The starting design was an antibody Fv directed at a DUF503 domain-containing protein from Natranaerovirga. All structures and binding outcomes described here were computed, not measured.

Target sequence: MFVHYCNFSILIYDSFSLKDKRSVVKSIINKSKQKFNISISELNSLDIQNKADIGIACVGNTSIICEQTIQSFTTFVENNYNIDILRQDCQFAVLKS

Starting design: VH: EVQLQQSGAELVRPGASVKLSCTASGFTFTDYYMHWVKQRPEQGLEWIGRIFPEAGETEYDPSFQGKATITADTSSNTAYLELSSLTSEDTAVYYCTRFDPLDRYAMDYWGQGTSVTVSS VL: DIQMTQSPASLSASVGETVTITCRASGNVFRWLAWYQQKQGKSPQLLVYNSKNLADGVPSRFSGSGSGTQYSLKINSLQPEDFGSYYCQHLLVTYPFTFGGGTKLEVK

Modelled complex:
């Protein structure tokens, strides 16, 4: 069993209040859950109006499938939201029974 | 310090096989992909394929299917490239490179290259 | 599969000039593009990842830009150590990770 997990630090360009930021982040989380087989949550920077830290994790039977999922998520967010990904910190895990 | 140390130059006859090695140090070998890249004399770079050593998973460019075999030994932190049925088209420098799937998502460190010369 | 068309194939320039190298992909590669530098007789080295991020130790006179199918590497105020070959590579995982044909940057 393979697990890939990442912390994405994003800058949100059209965000002028915490309400604006939370709306964008909620949309990212909700739409990403529907499109991808991932676990996703907002992590740090909860009180910053134009930044968010988003954590995701995916499981797969190969490392490449997890890699495809992470790349597809990243592509989706950049294409559908006016944001910039400032940092992406990922790790792999191989869980054996 | 990250290092990728490749095996020495090879002079081989057409039709033979050769197995190149790339020994890694200075990082956790099983956290990264190892890629192989071909460069013919005064030519560009060609992606051959990759391996995820922790799982033995491989991928190849279709043009190298049947030509190249990539393996890894996690106990010695070594990746291998085997080239079969050598022809003059296989005369090239072969690079191993570390691929960072975590942060940079790019080939961030390269070996010194191994020259393979196929001569009749 | 995605083909990478790099231009120009060769370029002559003087120290202090600004040059731009372009890379065109046959399909959208989004941010999944890297640039490499290869000096004569040496291994390639990473310059730019994620289309625009400089690798560690790369001088700020280098910059990457672009999206979709068109990407550029710009070198401001060329230095003597900048002459050599430059390659783009797409890293969209659903296709083979093909390189552009390269650009040889030579001193005028």
């Amino acid at each position: 069993m393979f697990v890939h997990y990442c912390n994405f630090s994003i800058l949100i360009y059209d965000s002028f209040s915490l309400k604006d930021k939370r709306s964008v982040v909620k949309s990212i989380i909700n739409k990403s859950k529907q499109k991808f087989n991932i676990s996703i949550s907002e992590l740090n920077s909860l009180d910053i109006q134009n930044k968010a830290d988003i954590g995701i994790a995916c499981v797969g039977n190969t490392s490449i499938i997890c890699e495809q999922t992470i790349q597809s998520f990243t592509t989706f967010v950049e294409n559908n939201y006016n944001i910039d990904i400032l940092r992406q910190d990922c790790q792999f895990a191989v869980l054996k029974s | 310090e990250v290092q990728l140390q490749q095996s020495g130059a090879e002079l081989v006859r057409p039709g033979a096989s050769v197995k190149l090695s790339c020994t890694a140090s200075g990082f956790t070998f099983t956290d990264y992909y190892m890629h192989w890249v071909k460069q013919r004399p005064e030519q560009g770079l060609e992606w051959i394929g990759r391996i995820f050593p922790e799982a033995g998973e491989t991928e190849y460019d279709p043009s190298f299917q049947g030509k190249a075999t990539i393996t890894a030994d996690t106990s010695s932190n070594t990746a291998y490239l085997e080239l079969s049925s050598l022809t003059s088209e296989d005369t090239a420098v072969y690079y191993c490179t570390r691929f960072d799937p975590l942060d940079r998502y790019a080939m961030d460190y390269w070996g010194q290259g191994t020259s393979v010369t196929v001569s009749s | 599969d995605i083909q990478m068309t790099q231009s120009p194939a060769s370029l002559s320039a003087s120290v202090g000039e600004t040059v731009t190298i372009t890379c065109r992909a046959s399909g959208n590669v989004f941010r999944w593009l890297a640039w490499y530098q290869q000096k004569q007789g040496k291994s390639p080295q990473l310059l730019v990842y994620n289309s625009k991020n400089l690798a560690d130790g790369v001088p700020s006179r280098f910059s990457g830009s672009g999206s979709g199918t068109q990407y550029s590497l710009k070198i401001n105020s060329l230095q003597p150590e900048d002459f050599g070959s430059y390659y783009c590579q797409h890293l969209l995982v659903t296709y083979p990770f093909t390189f552009g044909g390269g650009t040889k940057l030579e001193v005028k």

Binder residues are marked VH or VL and numbered sequentially along each chain, and unmarked residues belong to the target. The Fv lay across a helix and the neighbouring strands. VH Y33, VH R50 and VH Y105 converged on the helix residue E67, while the VL loops continued along Q71, T74, T75 and E78. On the strands, VH F52 covered F2 and F92, and VH L102 formed a backbone-to-backbone hydrogen bond with C90. Each mutant was made from the best design so far, called the template, and compared with it.

## VH L102Y + VH Y105A

Besides its bond to C90, VH L102 packed against C90, Q91 and F92, while VH Y105 hydrogen-bonded to E67 and Q71. The mutant was predicted to bind far less avidly than the template.

No reliable pose emerged. Enlarging one CDR-H3 side chain while truncating another may have disturbed the loop's fit between helix and strand.

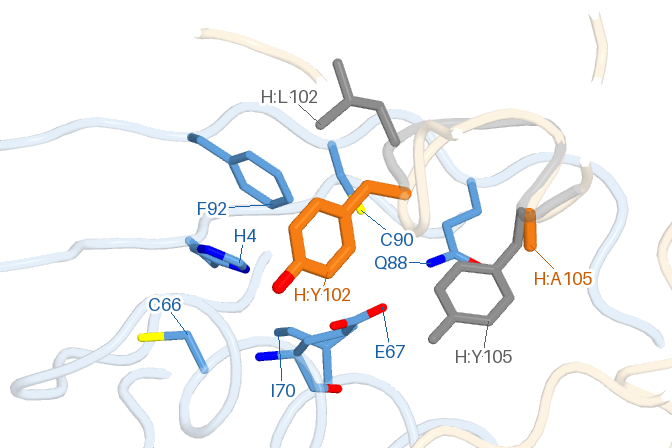
VH L102Y + VH Y105A laid onto the template's pose near E67, C90 and F92, with old side chains gray, new ones orange and target residues blue. Dashes in these pictures mark polar contacts in a single prediction; the text goes by what most predictions agree on, which may be fewer bonds.

## VH Y105F + VL V93I

VH Y105 offered its hydroxyl to the helix, and VL V93 sat against E67, Q68 and Q71 with a backbone hydrogen bond to Q71. Relative to the template, predicted binding deteriorated sharply.

The pose was too uncertain to read contacts from. One possibility is that the snug site of VL V93 had no room for another carbon, but that change was not tested alone.

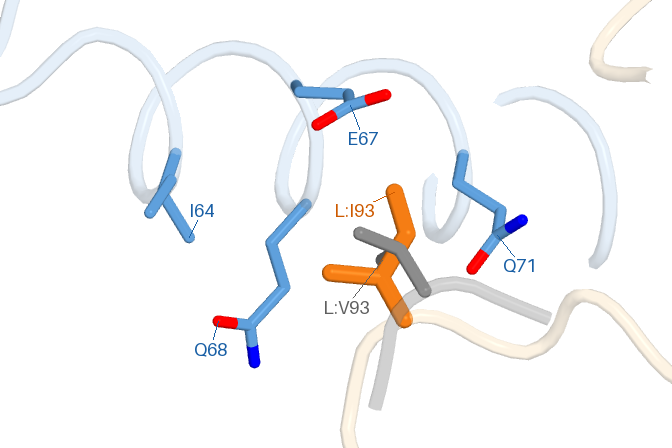
VL V93I beside I64, E67, Q68 and Q71.

## VH E54A + VH P101I

VH E54 rested on V94 and VH P101 on F92. With both changes, recognition of the target was expected to improve, and the mutant became the template.

VH A54 only grazed V94. VH I101 kept F92 and also reached E67, which VH Y33 released. Isoleucine may have filled the space between helix and strand better, and removing a carboxylate from beside a valine may also have helped.

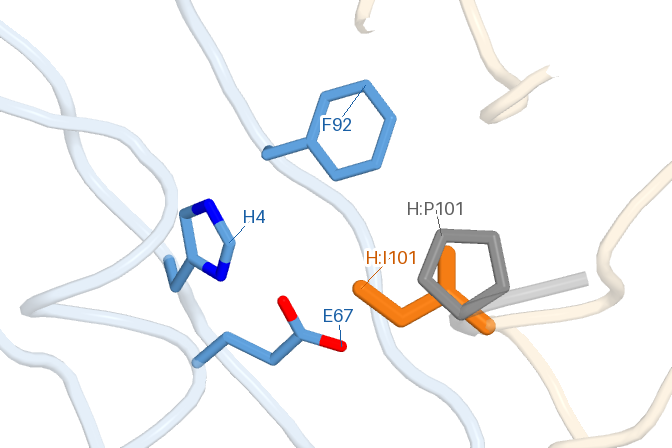
VH P101I with H4, E67 and F92.

## VH E57H + VH I101N

VH E57 packed on T62 and S63 and hydrogen-bonded to the S63 backbone, while VH I101 bridged E67 and F92. Predicted affinity worsened greatly.

VH H57 lay against F2 and T62 without the hydrogen bond, and VH N101 made only glancing contact with E67 and F92. A carboxylate suits the exposed backbone at the start of a helix, and a polar amide is a poor partner for a phenyl ring, so either change could have been costly.

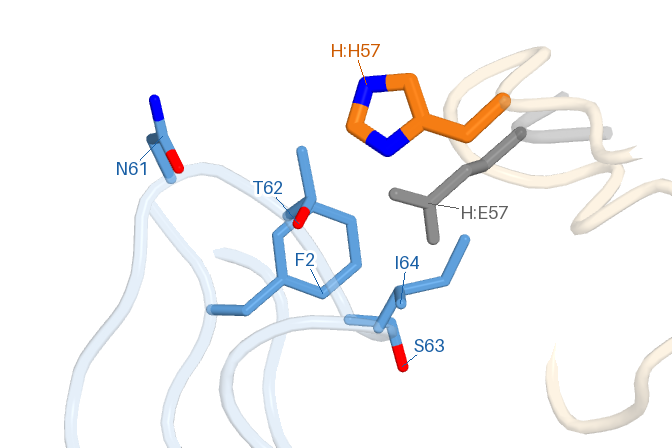
VH E57H near F2, T62, S63 and I64.

## VL W32N + VL L92Y

VL W32 covered Q71 and T74 and hydrogen-bonded to T75, whereas VL L92 only brushed Q71. The binder bearing both changes was predicted to underperform the template by a wide margin.

It had no dependable pose. Asparagine could have left the helix face uncovered, or tyrosine could have crowded the adjoining loops.

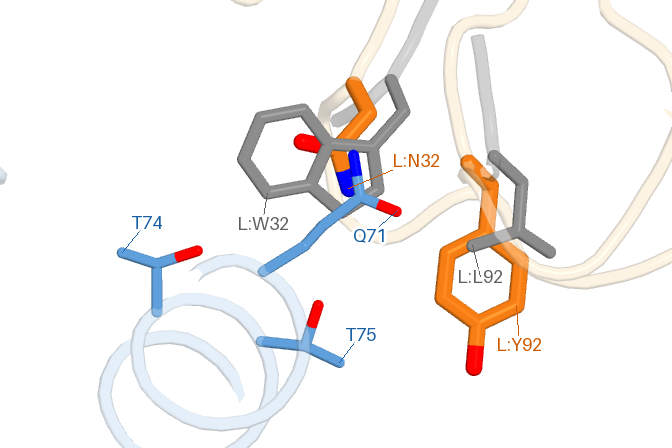
VL W32N + VL L92Y beside Q71, T74 and T75.

## VH D103T + VL W32Y

VH D103 lay at the fringe of Q88, and VL W32 spanned Q71, T74 and T75. This mutant was predicted to bind more avidly than the template and replaced it.

VL Y32 packed on Q71 and T75 and hydrogen-bonded to T74. VH T103 remained peripheral, but the backbones of VH I101 and VH L102 gained hydrogen bonds to Q88. The smaller ring may have fitted the helix better, or losing a negative charge near D89 may have let CDR-H3 settle.

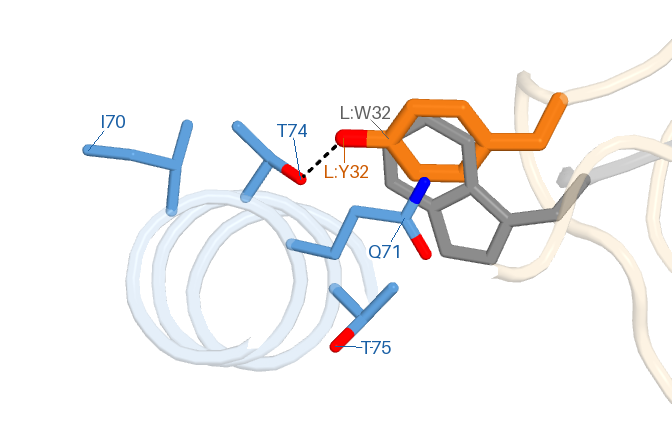
VL W32Y with I70, Q71, T74 and T75.

## VH Y33V + VL F30I

VH Y33 hydrogen-bonded to S63, and VL F30 lay on T75 and N79. Predicted binding remained about the same, and the template was kept.

VH V33 made no lasting contact, and VL I30 retained only T75. The CDR-H3 backbone bonds to Q88 and the bond from VH Y105 to Q71 also disappeared, while VH T103 gained packing on D89. That so much could go at no evident cost suggests that none of these bonds was essential.

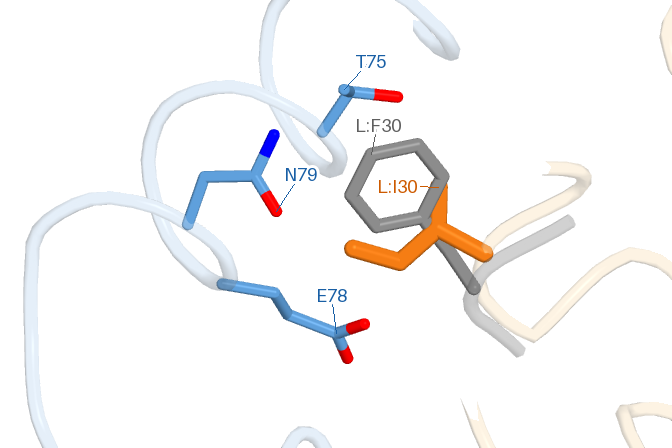
VL F30I near T75, E78 and N79.

## VH I101P + VH T103S

VH I101 packed on F92 and bonded to Q88 through its backbone, while VH T103 skirted Q88 and D89. Recognition of the target was expected to deteriorate severely.

The restored proline still touched F92, and the serine stayed marginal. Both backbone bonds to Q88 were lost, but that had been tolerated in the previous mutant. The cause may instead have been loop shape, since proline restricts the backbone and both changes removed a β-branched side chain.

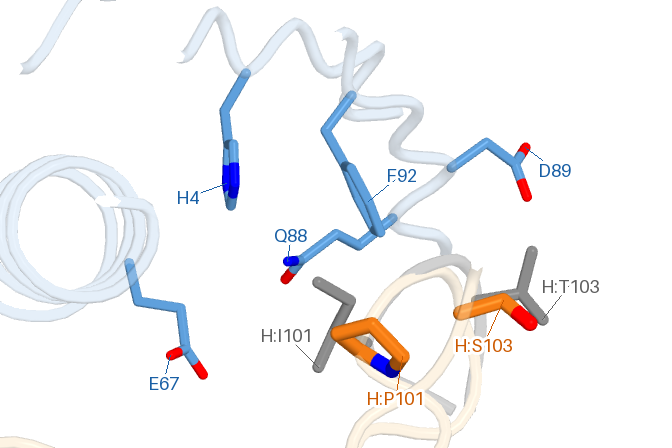
VH I101P + VH T103S near E67, Q88, D89 and F92.

## VH L102F + VL Y32W

VH L102 packed on C90 and F92, with backbone bonds to Q88 and C90, and VL Y32 hydrogen-bonded to T74. Computed affinity for the target fell.

VH F102 kept the C90 bond but traded F92 for Q91 and lost Q88. VL W32 packed on Q71 and T74 with no hydrogen bond. Either of the larger side chains may have fitted less closely.

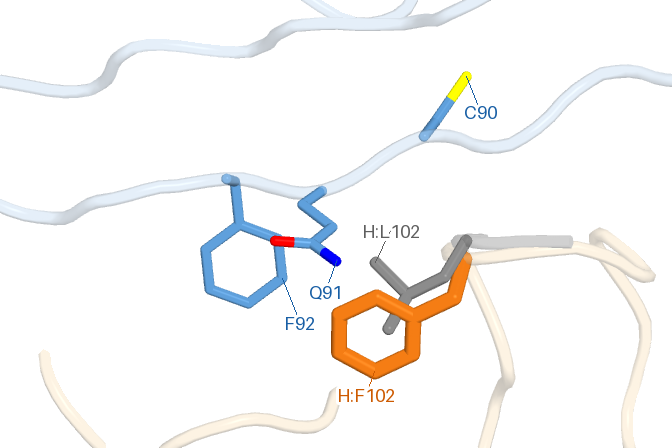
VH L102F against C90, Q91 and F92.

## VL F30L + VL R31M

VL F30 touched T75 and N79. VL R31 formed a salt bridge with E78 and hydrogen bonds to Q88 and the I85 backbone. The mutant was predicted to perform far below the template.

VL L30 held only T75, and VL M31 packed on I85 and Q88 with none of the polar links. Methionine has reach but no charge to pair with E78. It was the likelier cause, since a similar trimming at VL position 30 had been tolerated earlier.

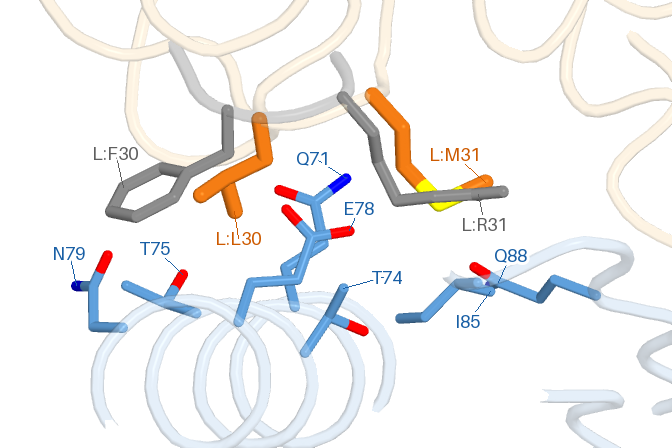
VL F30L + VL R31M with T75, E78, N79, I85 and Q88.

## VH Y33H + VL F30V

The changes replaced the VH tyrosine bonded to S63 and the VL phenylalanine lying on T75 and N79. The mutant was expected to bind less avidly than the template.

VH H33 hardly reached E67, VL V30 packed on T75 and E78, and VH Y105 lost its packing on E67. The Q88 backbone bonds went too. The contacts did not clearly explain why this pair fared worse than VH Y33V + VL F30I.

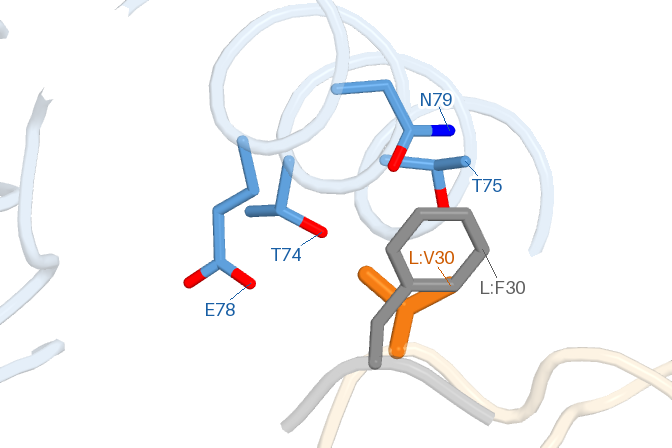
VL F30V near T74, T75, E78 and N79.

## VH Y33F + VL L92F

VH Y33 held its hydrogen bond to S63, and VL L92 lay just within reach of Q71. Predicted binding deteriorated drastically.

No trustworthy pose was found. The missing hydroxyl seemed an insufficient reason, because valine had been tolerated at VH position 33. This was the second loss of pose with an aromatic at VL position 92, which hinted at crowding there.

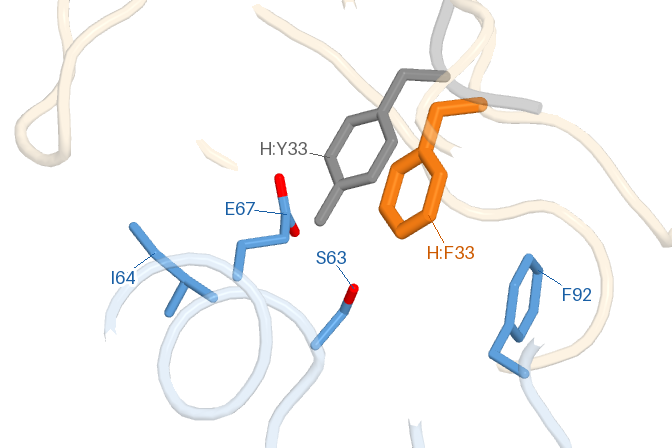
VH Y33F with S63, I64, E67 and F92.

## VH F52I + VL N53R

VH F52 packed on F2, S63 and F92, while VL N53 scarcely touched L86. Recognition was predicted to improve, and these changes were carried forward as the new template.

VL R53 formed a salt bridge with D84 and a hydrogen bond to the I85 backbone. VH I52 kept F2 and F92, VH Y33 gained packing on E67 and F92, and VH A55 reached V94, although VH R50 lost its salt bridge to E67. Arginine's length and charge probably suited the acidic strand edge, and the smaller isoleucine may have let its neighbours move closer.

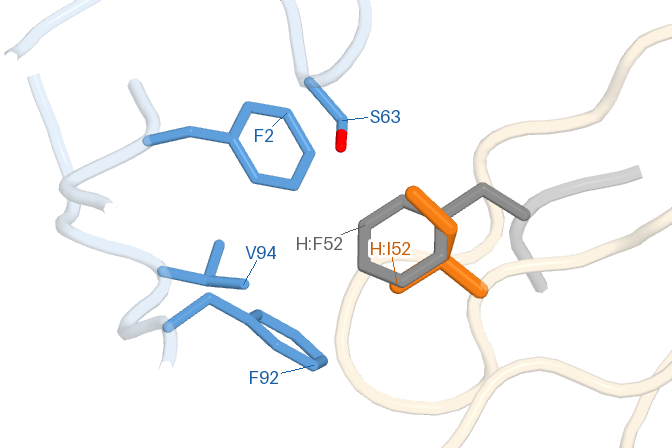
VH F52I among F2, S63, F92 and V94.

## VH Y105F + VL Y32F

VH Y105 hydrogen-bonded to E67 and Q71, and VL Y32 packed on Q71 and bonded to T74. Predicted affinity was roughly maintained, so the template stayed.

VH F105 only brushed Q71, while VL F32 packed on Q71 and T74. VH Y33 picked up a hydrogen bond to E67, and VL V93 a backbone bond to Q68. Both hydroxyls appeared dispensable, perhaps because neighbours compensated. This cast suspicion on VL V93I in the earlier pairing with VH Y105F, though the template had since changed.

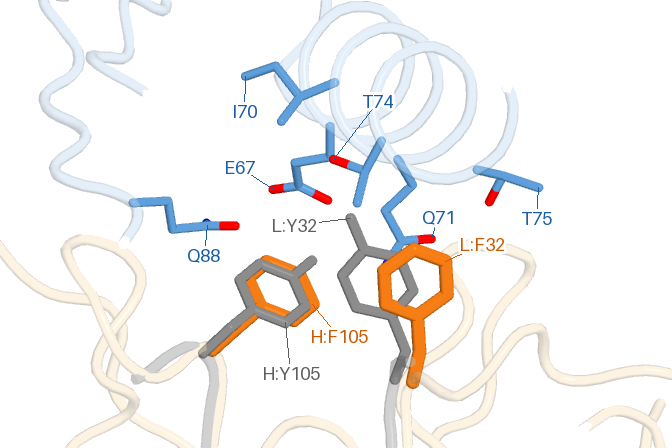
VH Y105F + VL Y32F along E67, Q71, T74 and T75.

## VH E57I + VL Y32D

VH E57 touched F2 and T62 and bonded to the S63 backbone, while VL Y32 contacted Q71 and T74. The resulting binder was predicted to fall far short of the template.

VH I57 kept only F2, and nearby VH A55 and VH E59 lost F2 and I64, respectively. VL D32 hydrogen-bonded to Q71 but no longer packed on it. Isoleucine cannot accept the S63 bond and aspartate covers little of the helix, so both may have contributed.

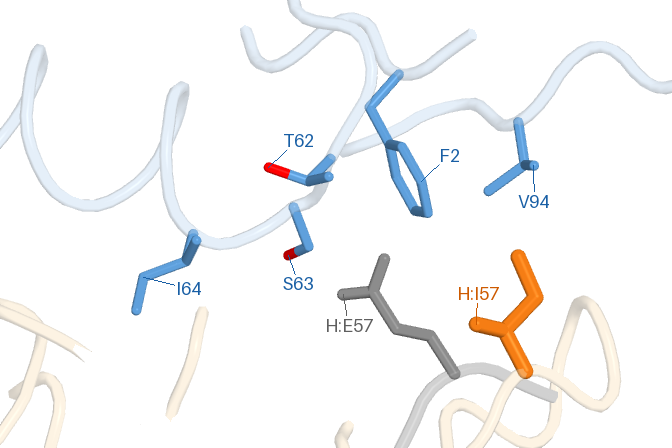
VH E57I near F2, T62, S63 and I64.

## VH T30F + VL Y32L

VH T30 was only marginally in contact with F92, and VL Y32 sat on Q71 with its hydroxyl bonded to T74. The mutant was predicted to bind less avidly than the template.

VH F30 stayed marginal, and VL L32 kept Q71 but lost T74. VH R50 regained its salt bridge to E67. Since phenylalanine had been tolerated at VL position 32, the missing ring probably mattered more than the missing hydroxyl.

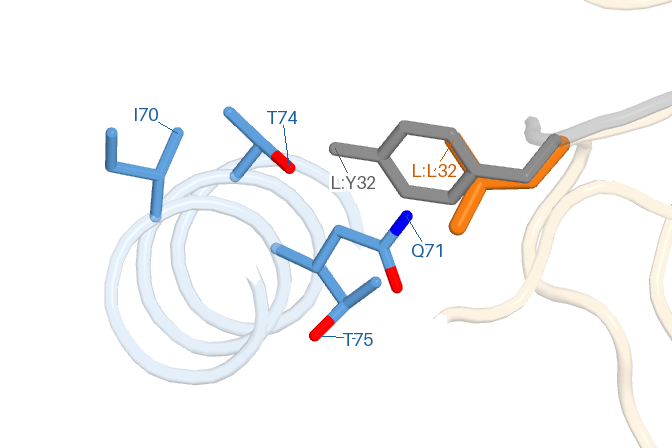
VL Y32L beside I70, Q71, T74 and T75.

## VH T30K + VH A55M

VH T30 lay at the edge of F92, and VH A55 packed on F2 and V94. Computed binding was essentially unchanged, and the template was retained.

VH K30 was as peripheral as the threonine, and VH M55 met the same two residues as the alanine. Contacts gained elsewhere, with E78, I85 and Q88, brought no net benefit. Both positions probably had room for longer side chains without much to gain from them.

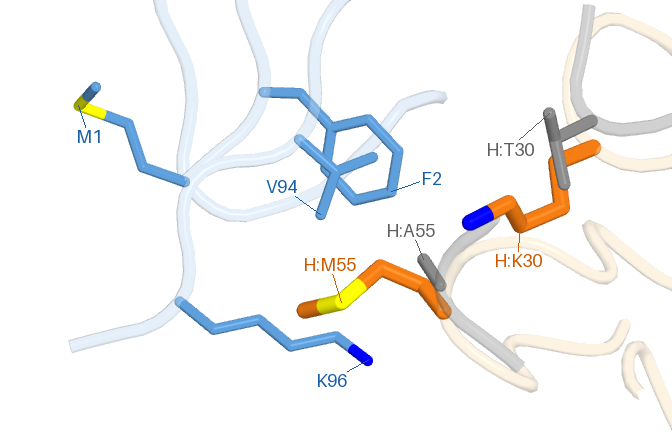
VH T30K + VH A55M near M1, F2, V94 and K96.

## The final design and what the target favors

The best design came from the VH F52I + VL N53R mutant and also carried VH E54A, VH P101I, VH D103T and VL W32Y. It was predicted to bind far better than the starting design, with a confidently modelled interface.

Final design: VH: EVQLQQSGAELVRPGASVKLSCTASGFTFTDYYMHWVKQRPEQGLEWIGRIIPAAGETEYDPSFQGKATITADTSSNTAYLELSSLTSEDTAVYYCTRFDILTRYAMDYWGQGTSVTVSS VL: DIQMTQSPASLSASVGETVTITCRASGNVFRYLAWYQQKQGKSPQLLVYNSKRLADGVPSRFSGSGSGTQYSLKINSLQPEDFGSYYCQHLLVTYPFTFGGGTKLEVK

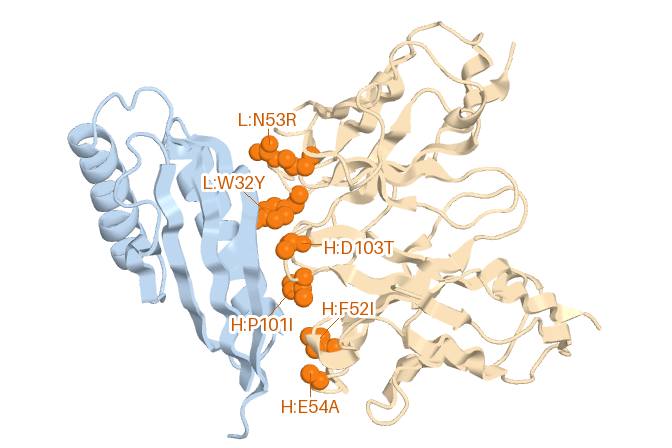
The whole final complex, with the target pale blue, the binder pale orange and side chains that differ from the start as orange spheres.

Changes were always made in pairs, so preferences at single positions are inferences. On the strands, the predictions favored medium-sized hydrophobic residues: isoleucine at VH positions 52 and 101 over F2 and F92, and leucine at VH position 102, its backbone paired with C90. On the helix, they favored an aromatic ring at VL position 32, either tyrosine or phenylalanine, with VL V93 against E67, Q68 and Q71 and an aromatic retained at VH position 105. At the edges, they favored VH E57 bonding to the S63 backbone, VL R31 pairing with E78, and VL R53 joining VL K52 at D84.

The predictions argued against aromatics at VL position 92 or VH position 102, proline or asparagine at VH position 101, and non-aromatic residues at VL position 32. They also disfavored giving up the charged side chains of VH E57 and VL R31.